# Side-chain changes in a nanobody designed against a bacterial DUF2750 protein

Target, a DUF2750 domain-containing protein: MNPKQIEAVLKLSGHDRYRHFLKVVADKESAWGLYEDGWALAADDDGNPVFPLWPAKEYAALCAVGEWAGYEPSDIDVDELLEELLPSLMERGTRIGIFPSPSEKGVSPELDRFEQELRDELSQYE

Starting nanobody: QVQLQESGGGSVQAGGSLKLSCAASGRTKYIDIMGWFRQAPGQDREFVATIYRRGTTNYADSVKGRFTISRDNAKNTGYLQMNSLKPEDTAVYYCAAKWIFNLDPELTFDYWGQGTQVTVSS

This is the structural model for those sequences.
């Protein structure tokens, strides 16, 4: 991706970043987290853990600052996202945070809704 | 699913050496931590060593300086080099692996091998 494209995507609203995430992840069949001997987690306003996901390595890398300095972007295959990560989040009561930026929190849909929306988007590539 | 298979066990005299291997197969891309545990007859299973995907290691006090854990991520294989073996090291040795999607805040292992016998004669 070129820098102008990255800048334009980062200016999108949370809703538009969420839709962009779904399209890119369904197309590339990967999402990205930040990893360093454990996944980077954010917190919501109530202190609940939030698992951040990005549609590309470059966006995850921009957030590897502050308490997340030293974390590396790590790809999650979409099959592993659906079959392993989401069930683990449900079991632990961990929320998902879609496409946070350095200046904005990610969108946090219910996990069942997120799963359905991603599966619907994936069906376009069948 | 990940399957773990230990090899390299056997009988040695005290002071001898053995190298154990743990071959992982199946969905191995996301194995984060590999570990070795051991269980002697009539004893609880005991931690021996762990190695993180990035190479950080931890050892039980009873084996520090004598045992070395390592891994080859390209081969999905972990190793335990055991030197200066003592009769007290006699046990079944188990390989274990933690999947990175295991979000348990305590260190727990998702996959276990069937074990390999190590016997050290005095």
């Amino acid at each position: 991706m070129n820098p102008k494209q990255i800048e334009a995507v980062l200016k999108l609203s949370g809703h538009d970043r969420y839709r962009h995430f779904l399209k890119v992840v369904a197309d590339k069949e990967s999402a990205w987290g930040l990893y360093e001997d454990g996944w980077a987690l954010a917190a919501d306003d109530d202190g609940n853990p939030v698992f951040p996901l990005w549609p590309a390595k470059e966006y995850a890398a921009l957030c590897a600052v502050g308490e997340w300095a030293g974390y590396e972007p790590s790809d999650i295959d979409v099959d592993e996202l659906l079959e392993e990560l989401l069930p683990s989040l449900m079991e632990r009561g961990t929320r998902i945070g879609i496409f946070p930026s350095p200046s904005e929190k990610g969108v946090s849909p219910e996990l069942d809704r997120f799963e359905q929306e991603l599966r619907d988007e994936l069906s376009q590539y069948e | 699913q990940v399957q773990l298979q230990e090899s390299g066990g056997g009988s040695v005299q005290a002071g001898g050496s053995l190298k154990l291997s743990c071959a992982a197969s199946g969905r191995t891309k996301y194995i984060d931590i590999m570990g070795w545990f051991r269980q002697a007859p009539g004893q609880d299973r005991e931690f021996v060593a762990t190695i993180y995907r990035r190479g950080t290691t931890n050892y039980a006090d009873s084996v520090k300086g004598r045992f070395t854990i390592s891994r080859d991520n390209a081969k999905n294989t972990g190793y335990l080099q055991m030197n200066s073996l003592k009769p007290e090291d006699t046990a079944v040795y188990y390989c274990a692996a933690k999947w990175i999607f295991n979000l348990d805040p305590e260190l727990t292992f998702d996959y276990w091998g069937q074990g390999t016998q190590v016997t050290v004669s005095s």

Numbering is sequential along each chain, not by an antibody scheme. The target site combines a helical face (Glu80, Glu84, Leu85, Ser88, Leu89) with strand and loop residues (Tyr35 to Trp39, Asp75, Ile76). Initially, the binder's CDR1 reaches both parts, CDR2 meets Glu36 and Asp37, and CDR3 spans Trp39 and the helical face. All structures and binding outcomes here are computed predictions, not measurements.

## 1. R27K

Binder Arg27, in CDR1, forms salt bridges with target Glu80 and Glu84. If R27K is made, the binder is predicted to bind better. Lys27 keeps only the Glu80 bridge, while the backbone of binder Leu103 gains a hydrogen bond to target Arg92. The benefit may therefore be indirect. R27K enters the working design.

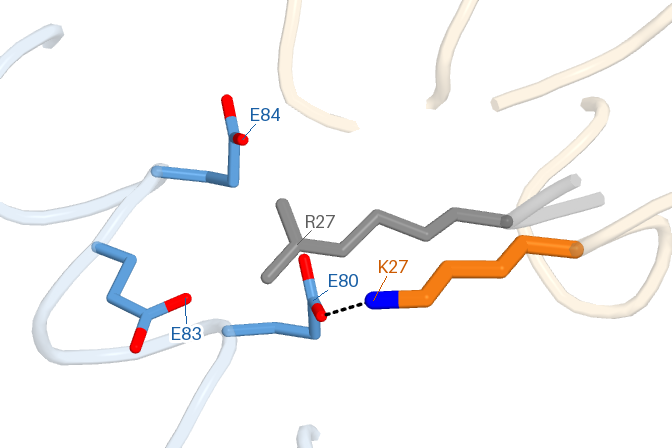
R27K (old side chain gray, new orange) with target Glu80, Glu83 and Glu84 (blue). Here and below, any dashes link polar atoms that lie close in one sampled model; some don't hold up in repeat predictions, and the text doesn't count them.

## 2. I100S

Binder Ile100, in CDR3, rests against target Tyr35 and Trp39, and its backbone hydrogen-bonds to Trp39. I100S has a neutral influence on predicted binding. Serine retains only the backbone bond, and binder Arg53 now meets Tyr35, perhaps compensating. The working design is unchanged.

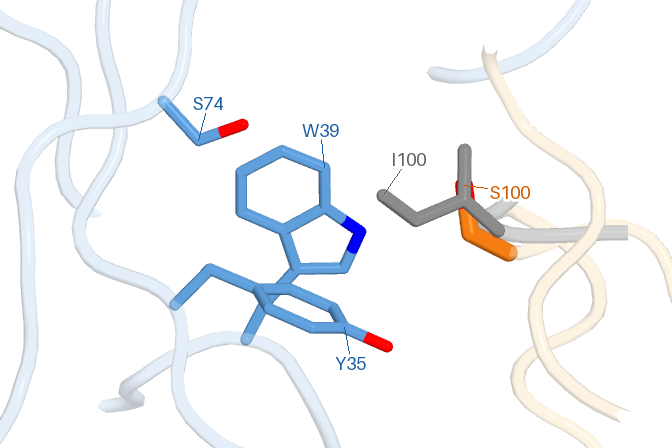
I100S with target Tyr35, Trp39 and Ser74.

## 3. Y52F

Binder Tyr52, in CDR2, lies against target Asp37. All told, the Y52F variant is expected to bind about as well as the working design. Phenylalanine makes the same contact, suggesting that the hydroxyl contributes little. Tyr52 stays.

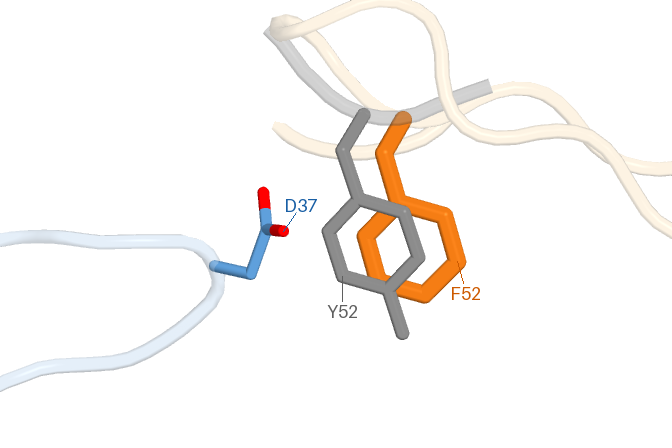
Y52F with target Asp37.

## 4. Y52S+I100S

Binder Tyr52 touches target Asp37, and binder Ile100 touches target Tyr35 and Trp39. Next to the working design, the Y52S+I100S variant is predicted to bind better. Ser52 and the binder's Arg53 backbone hydrogen-bond to Asp37, while Ser100 touches Tyr35 and keeps the backbone bond to Trp39. Since I100S alone is neutral, the gain probably involves Ser52, by itself or through the pairing. Both changes are kept.

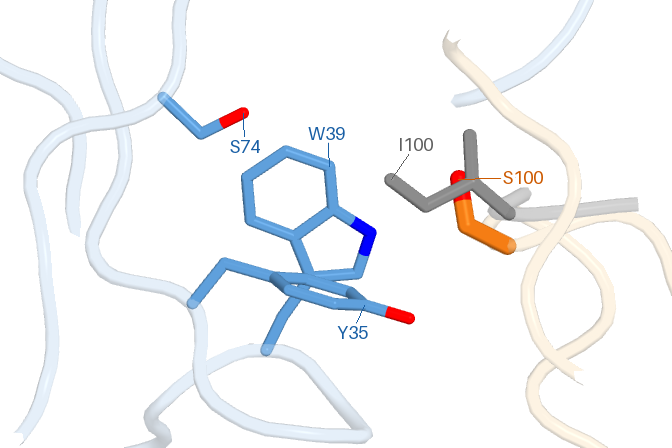
The I100S change of the pair, with target Tyr35, Trp39 and Ser74.

## 5. W99D

Binder Trp99, in CDR3, leans on target Glu84. If W99D is made, modelled binding improves. Asp99 has no persistent target contact, but binder Ser100 now packs against target Trp39 and bonds to it through its side chain instead of its backbone. Binder Asp32 also loses a close approach to the like-charged target Asp37. Removing the bulky ring may let the loops settle better. W99D is carried forward.

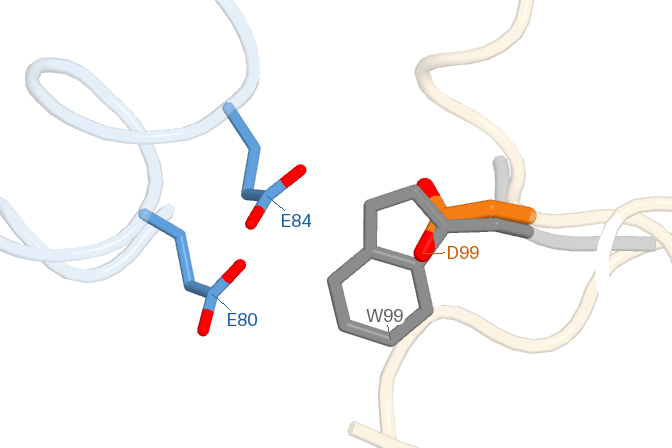
W99D with target Glu80 and Glu84.

## 6. F101I

Binder Phe101, in CDR3, contacts target Trp39, Ile76 and Leu85, with a backbone hydrogen bond to Ser88. F101I strongly disfavors predicted binding. Isoleucine touches Glu84 and Leu85 and keeps the backbone bond, but loses Trp39 and Ile76. A shorter, branched side chain apparently cannot span this hydrophobic patch. Phe101 stays.

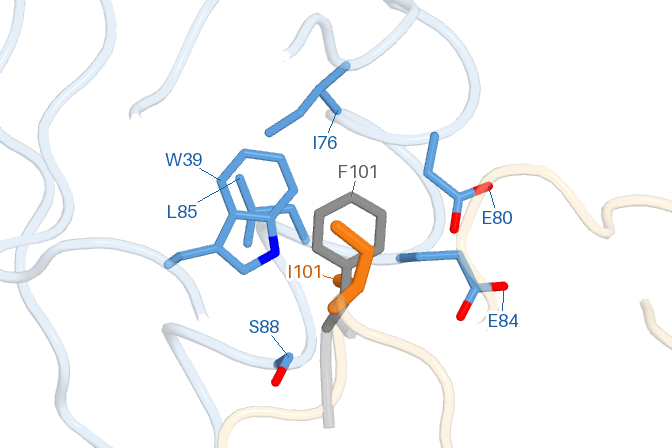
F101I with target Trp39, Ile76, Glu80, Glu84, Leu85 and Ser88.

## 7. D32V

Binder Asp32, in CDR1, hydrogen-bonds to target Tyr35. All told, the D32V variant is expected to bind far more weakly. Valine touches Tyr35 but cannot accept its hydrogen bond, and binder Tyr30, Arg53 and Arg54 each lose a contact. Aspartate may help organize this part of the interface, and it is retained.

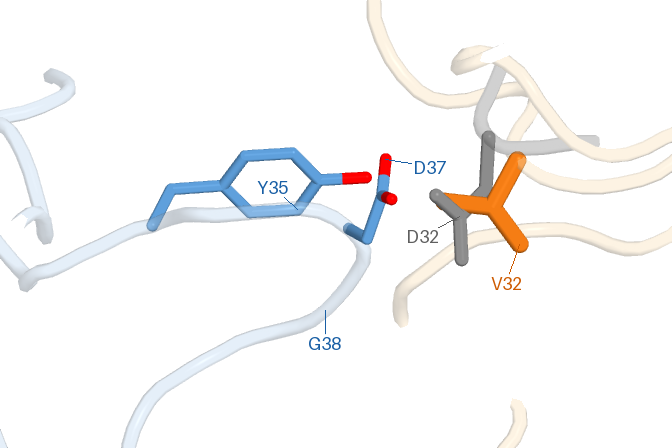
D32V with target Tyr35, Asp37 and Gly38.

## 8. D99Y

Binder Asp99 makes no lasting target contact. Next to the working design, the D99Y variant is predicted to bind worse. Tyrosine hydrogen-bonds to target Glu80 and touches Glu84, yet binder Ser100 reverts to its backbone bond with target Trp39, and binder Asp32 again approaches target Asp37. As with tryptophan, a large ring here seems to cost more than its contacts supply. Asp99 stays.

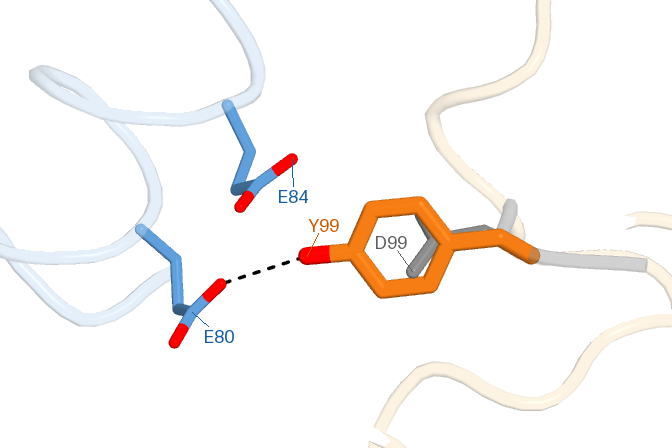
D99Y with target Glu80 and Glu84.

## 9. D104H

Binder Asp104, in CDR3, only grazes target Arg92 at this stage. If D104H is made, the binder is expected to bind about equally well. Histidine is just as peripheral, which probably explains the tolerance. The change is set aside.

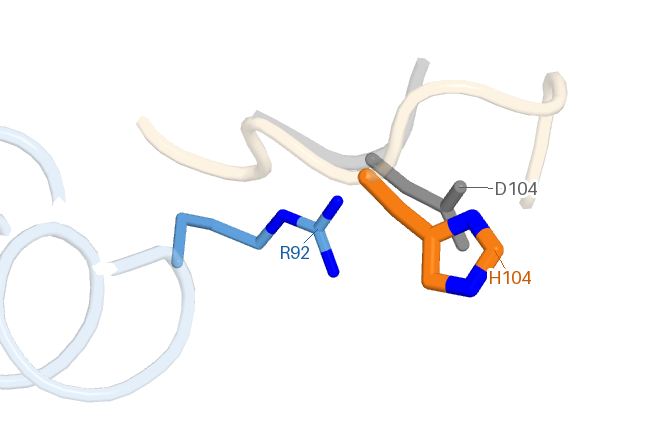
D104H with target Arg92.

## 10. S52T

Binder Ser52 hydrogen-bonds to target Asp37. S52T has little influence on modelled binding. Threonine preserves the bond and adds packing against Asp37, so its extra methyl group appears to fit without helping. Ser52 remains.

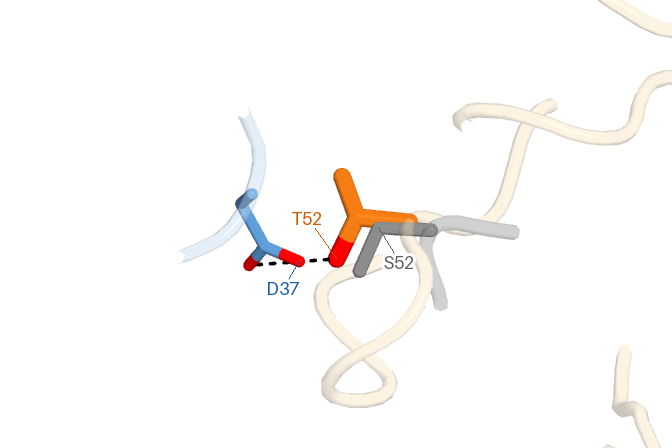
S52T with target Asp37.

## 11. R53Y

Binder Arg53, in CDR2, rests on target Tyr35. All told, the R53Y variant is predicted to bind more strongly. Tyr53 keeps that contact, with a backbone hydrogen bond to target Asp37, and CDR1 rearranges. Binder Lys29 gains target Trp39, binder Tyr30 trades target Ile76 and Asp77 for Tyr35 and Ser74, and binder Lys27 loses its salt bridge. Closer aromatic packing around Tyr35 may underlie the gain. R53Y joins the working design.

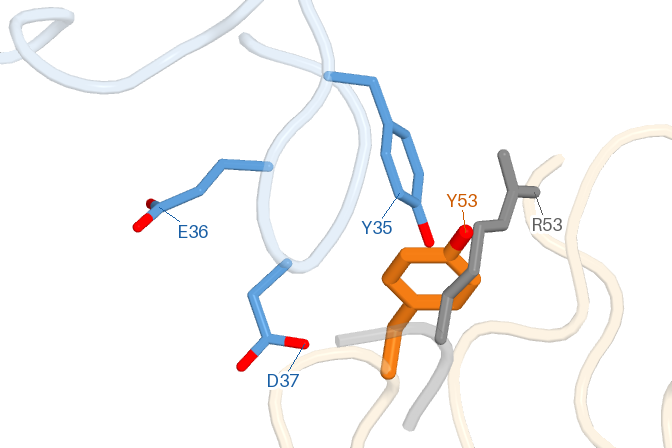
R53Y with target Tyr35, Glu36 and Asp37.

## 12. D32N

Binder Asp32 accepts a hydrogen bond from target Tyr35. Next to the working design, the D32N variant has weaker predicted binding. Asparagine keeps the bond, while binder Lys29 exchanges packing on target Trp39 for a hydrogen bond to target Ser74. The charged carboxylate may be a better partner for Tyr35 than a neutral amide. Asp32 is kept.

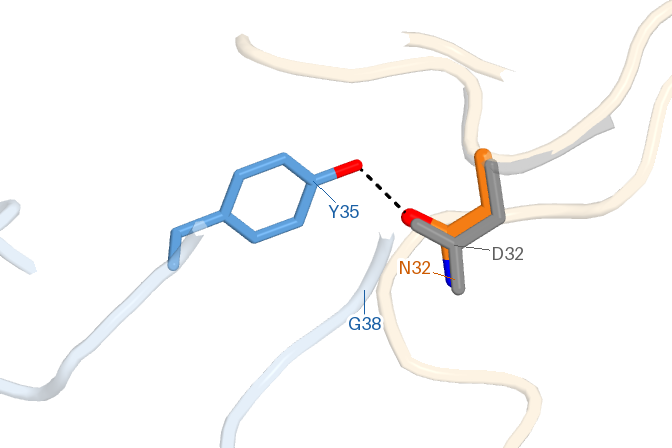
D32N with target Tyr35 and Gly38.

## 13. T56H

Binder Thr56, in CDR2, makes only marginal contact with target Asp37. If T56H is made, predicted binding stays about the same. Histidine likewise remains at the rim, where side-chain identity probably matters little. The working design keeps Thr56.

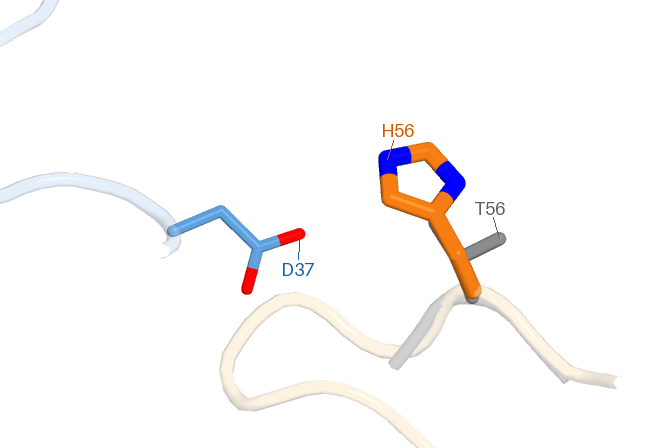
T56H with target Asp37.

## 14. Y30D

Binder Tyr30, in CDR1, packs against target Tyr35, Trp39 and Ser74, and hydrogen-bonds to Ser74. Y30D heavily disfavors binding in the model. Aspartate holds none of these contacts, and binder Leu103 and Asp104 lose their current contacts with target Phe51 and Arg92, respectively. A short acid seems a poor substitute for a ring on this aromatic surface. Tyr30 stays.

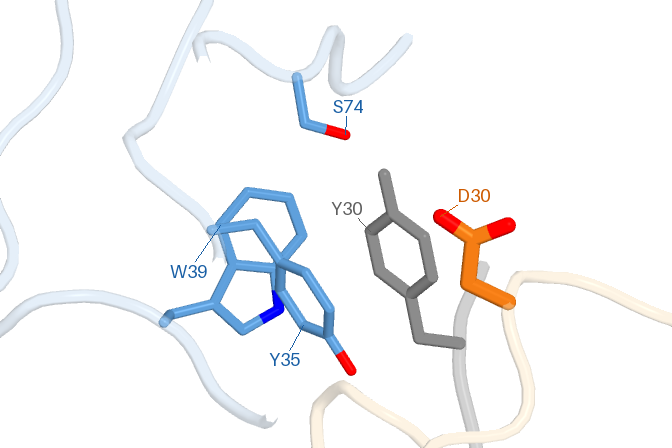
Y30D with target Tyr35, Trp39 and Ser74.

## 15. S52R

Binder Ser52 donates a hydrogen bond to target Asp37. All told, the S52R variant is expected to bind much as before. Arginine packs against Asp37, forms a salt bridge with it and bonds to its backbone, while binder Lys27 pairs with target Asp77. The cost of desolvating and ordering long, charged side chains may cancel these additions. The change is not adopted.

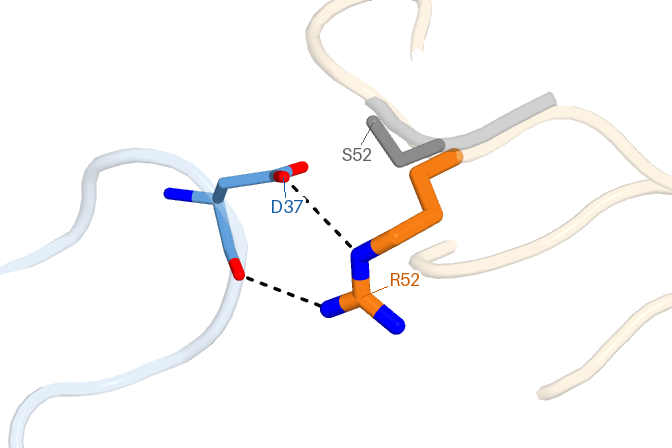
S52R with target Asp37.

## 16. F101Y

Binder Phe101 now contacts target Trp39, Ile76, Glu84 and Leu85, and its backbone bonds to Ser88. Next to the working design, the F101Y variant is predicted to bind about equally well. Tyrosine preserves all of this and adds packing and a hydrogen bond with target Glu80. The shared ring seems to be what counts. Phe101 is retained.

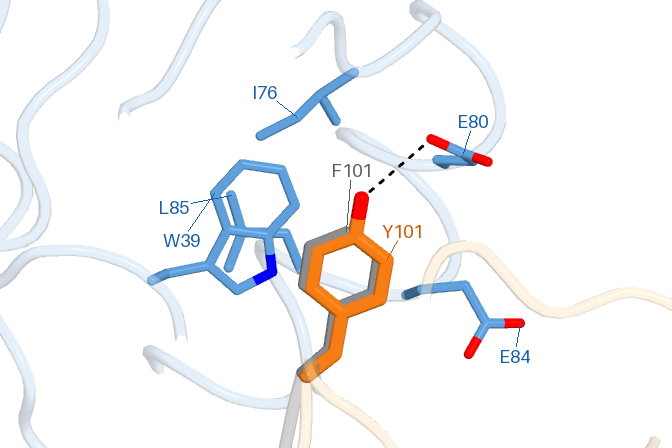
F101Y with target Trp39, Ile76, Glu80, Glu84 and Leu85.

## 17. D32Q

Binder Asp32 is hydrogen-bonded to target Tyr35. If D32Q is made, the binder is predicted to bind worse. Glutamine keeps that bond and adds others to the backbone of target Asp37 and Gly38, so the contacts do not explain the decline. Since asparagine and valine also fall short, the negative charge may matter. Asp32 stays.

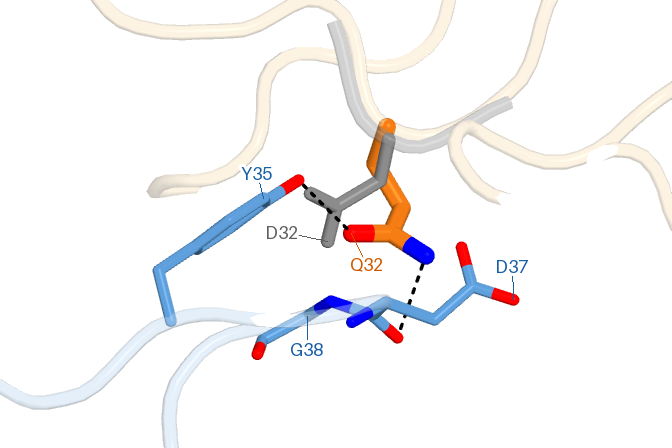
D32Q with target Tyr35, Asp37 and Gly38.

## Final design and target preferences

The best design is candidate 11, which carries R27K+Y52S+R53Y+W99D+I100S. It has a confidently modelled interface and is predicted to bind far better than the starting nanobody.

Final sequence: QVQLQESGGGSVQAGGSLKLSCAASGKTKYIDIMGWFRQAPGQDREFVATISYRGTTNYADSVKGRFTISRDNAKNTGYLQMNSLKPEDTAVYYCAAKDSFNLDPELTFDYWGQGTQVTVSS

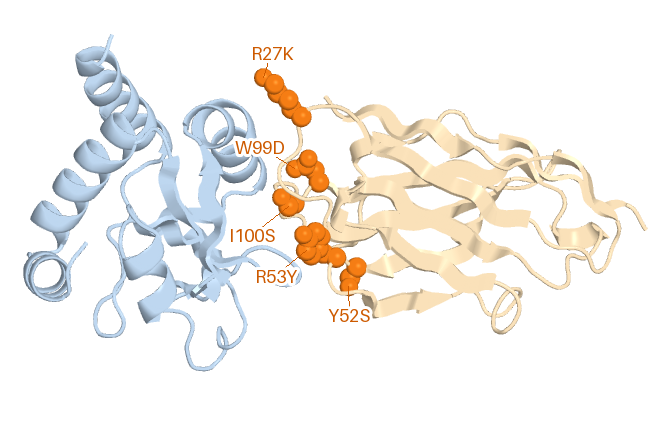
The final complex, with the target pale blue, the binder pale orange and side chains that differ from the start as orange spheres.

The predictions favor aromatic rings at three binder positions: tyrosine at 30 against target Tyr35 and Trp39, tyrosine at 53 against Tyr35, and phenylalanine or tyrosine at 101 across Trp39, Ile76 and Leu85. They also favor aspartate at binder 32, bonded to target Tyr35. At binder 52, serine, threonine and arginine all hydrogen-bond to target Asp37 and fare alike, with serine at 100 alongside. Binder Lys29 and Arg54 form salt bridges with target Asp75 and Glu36, although neither is varied here.

Lysine at binder 27 and aspartate at 99 are preferred despite having no steady target contact in the final model, and positions 56 and 104 tolerate histidine where tested. The predictions argue against a large ring at 99, aspartate at 30, isoleucine at 101, and the neutral replacements tried at 32, especially valine. Extra hydrogen bonds or salt bridges do not by themselves improve predicted binding to this target.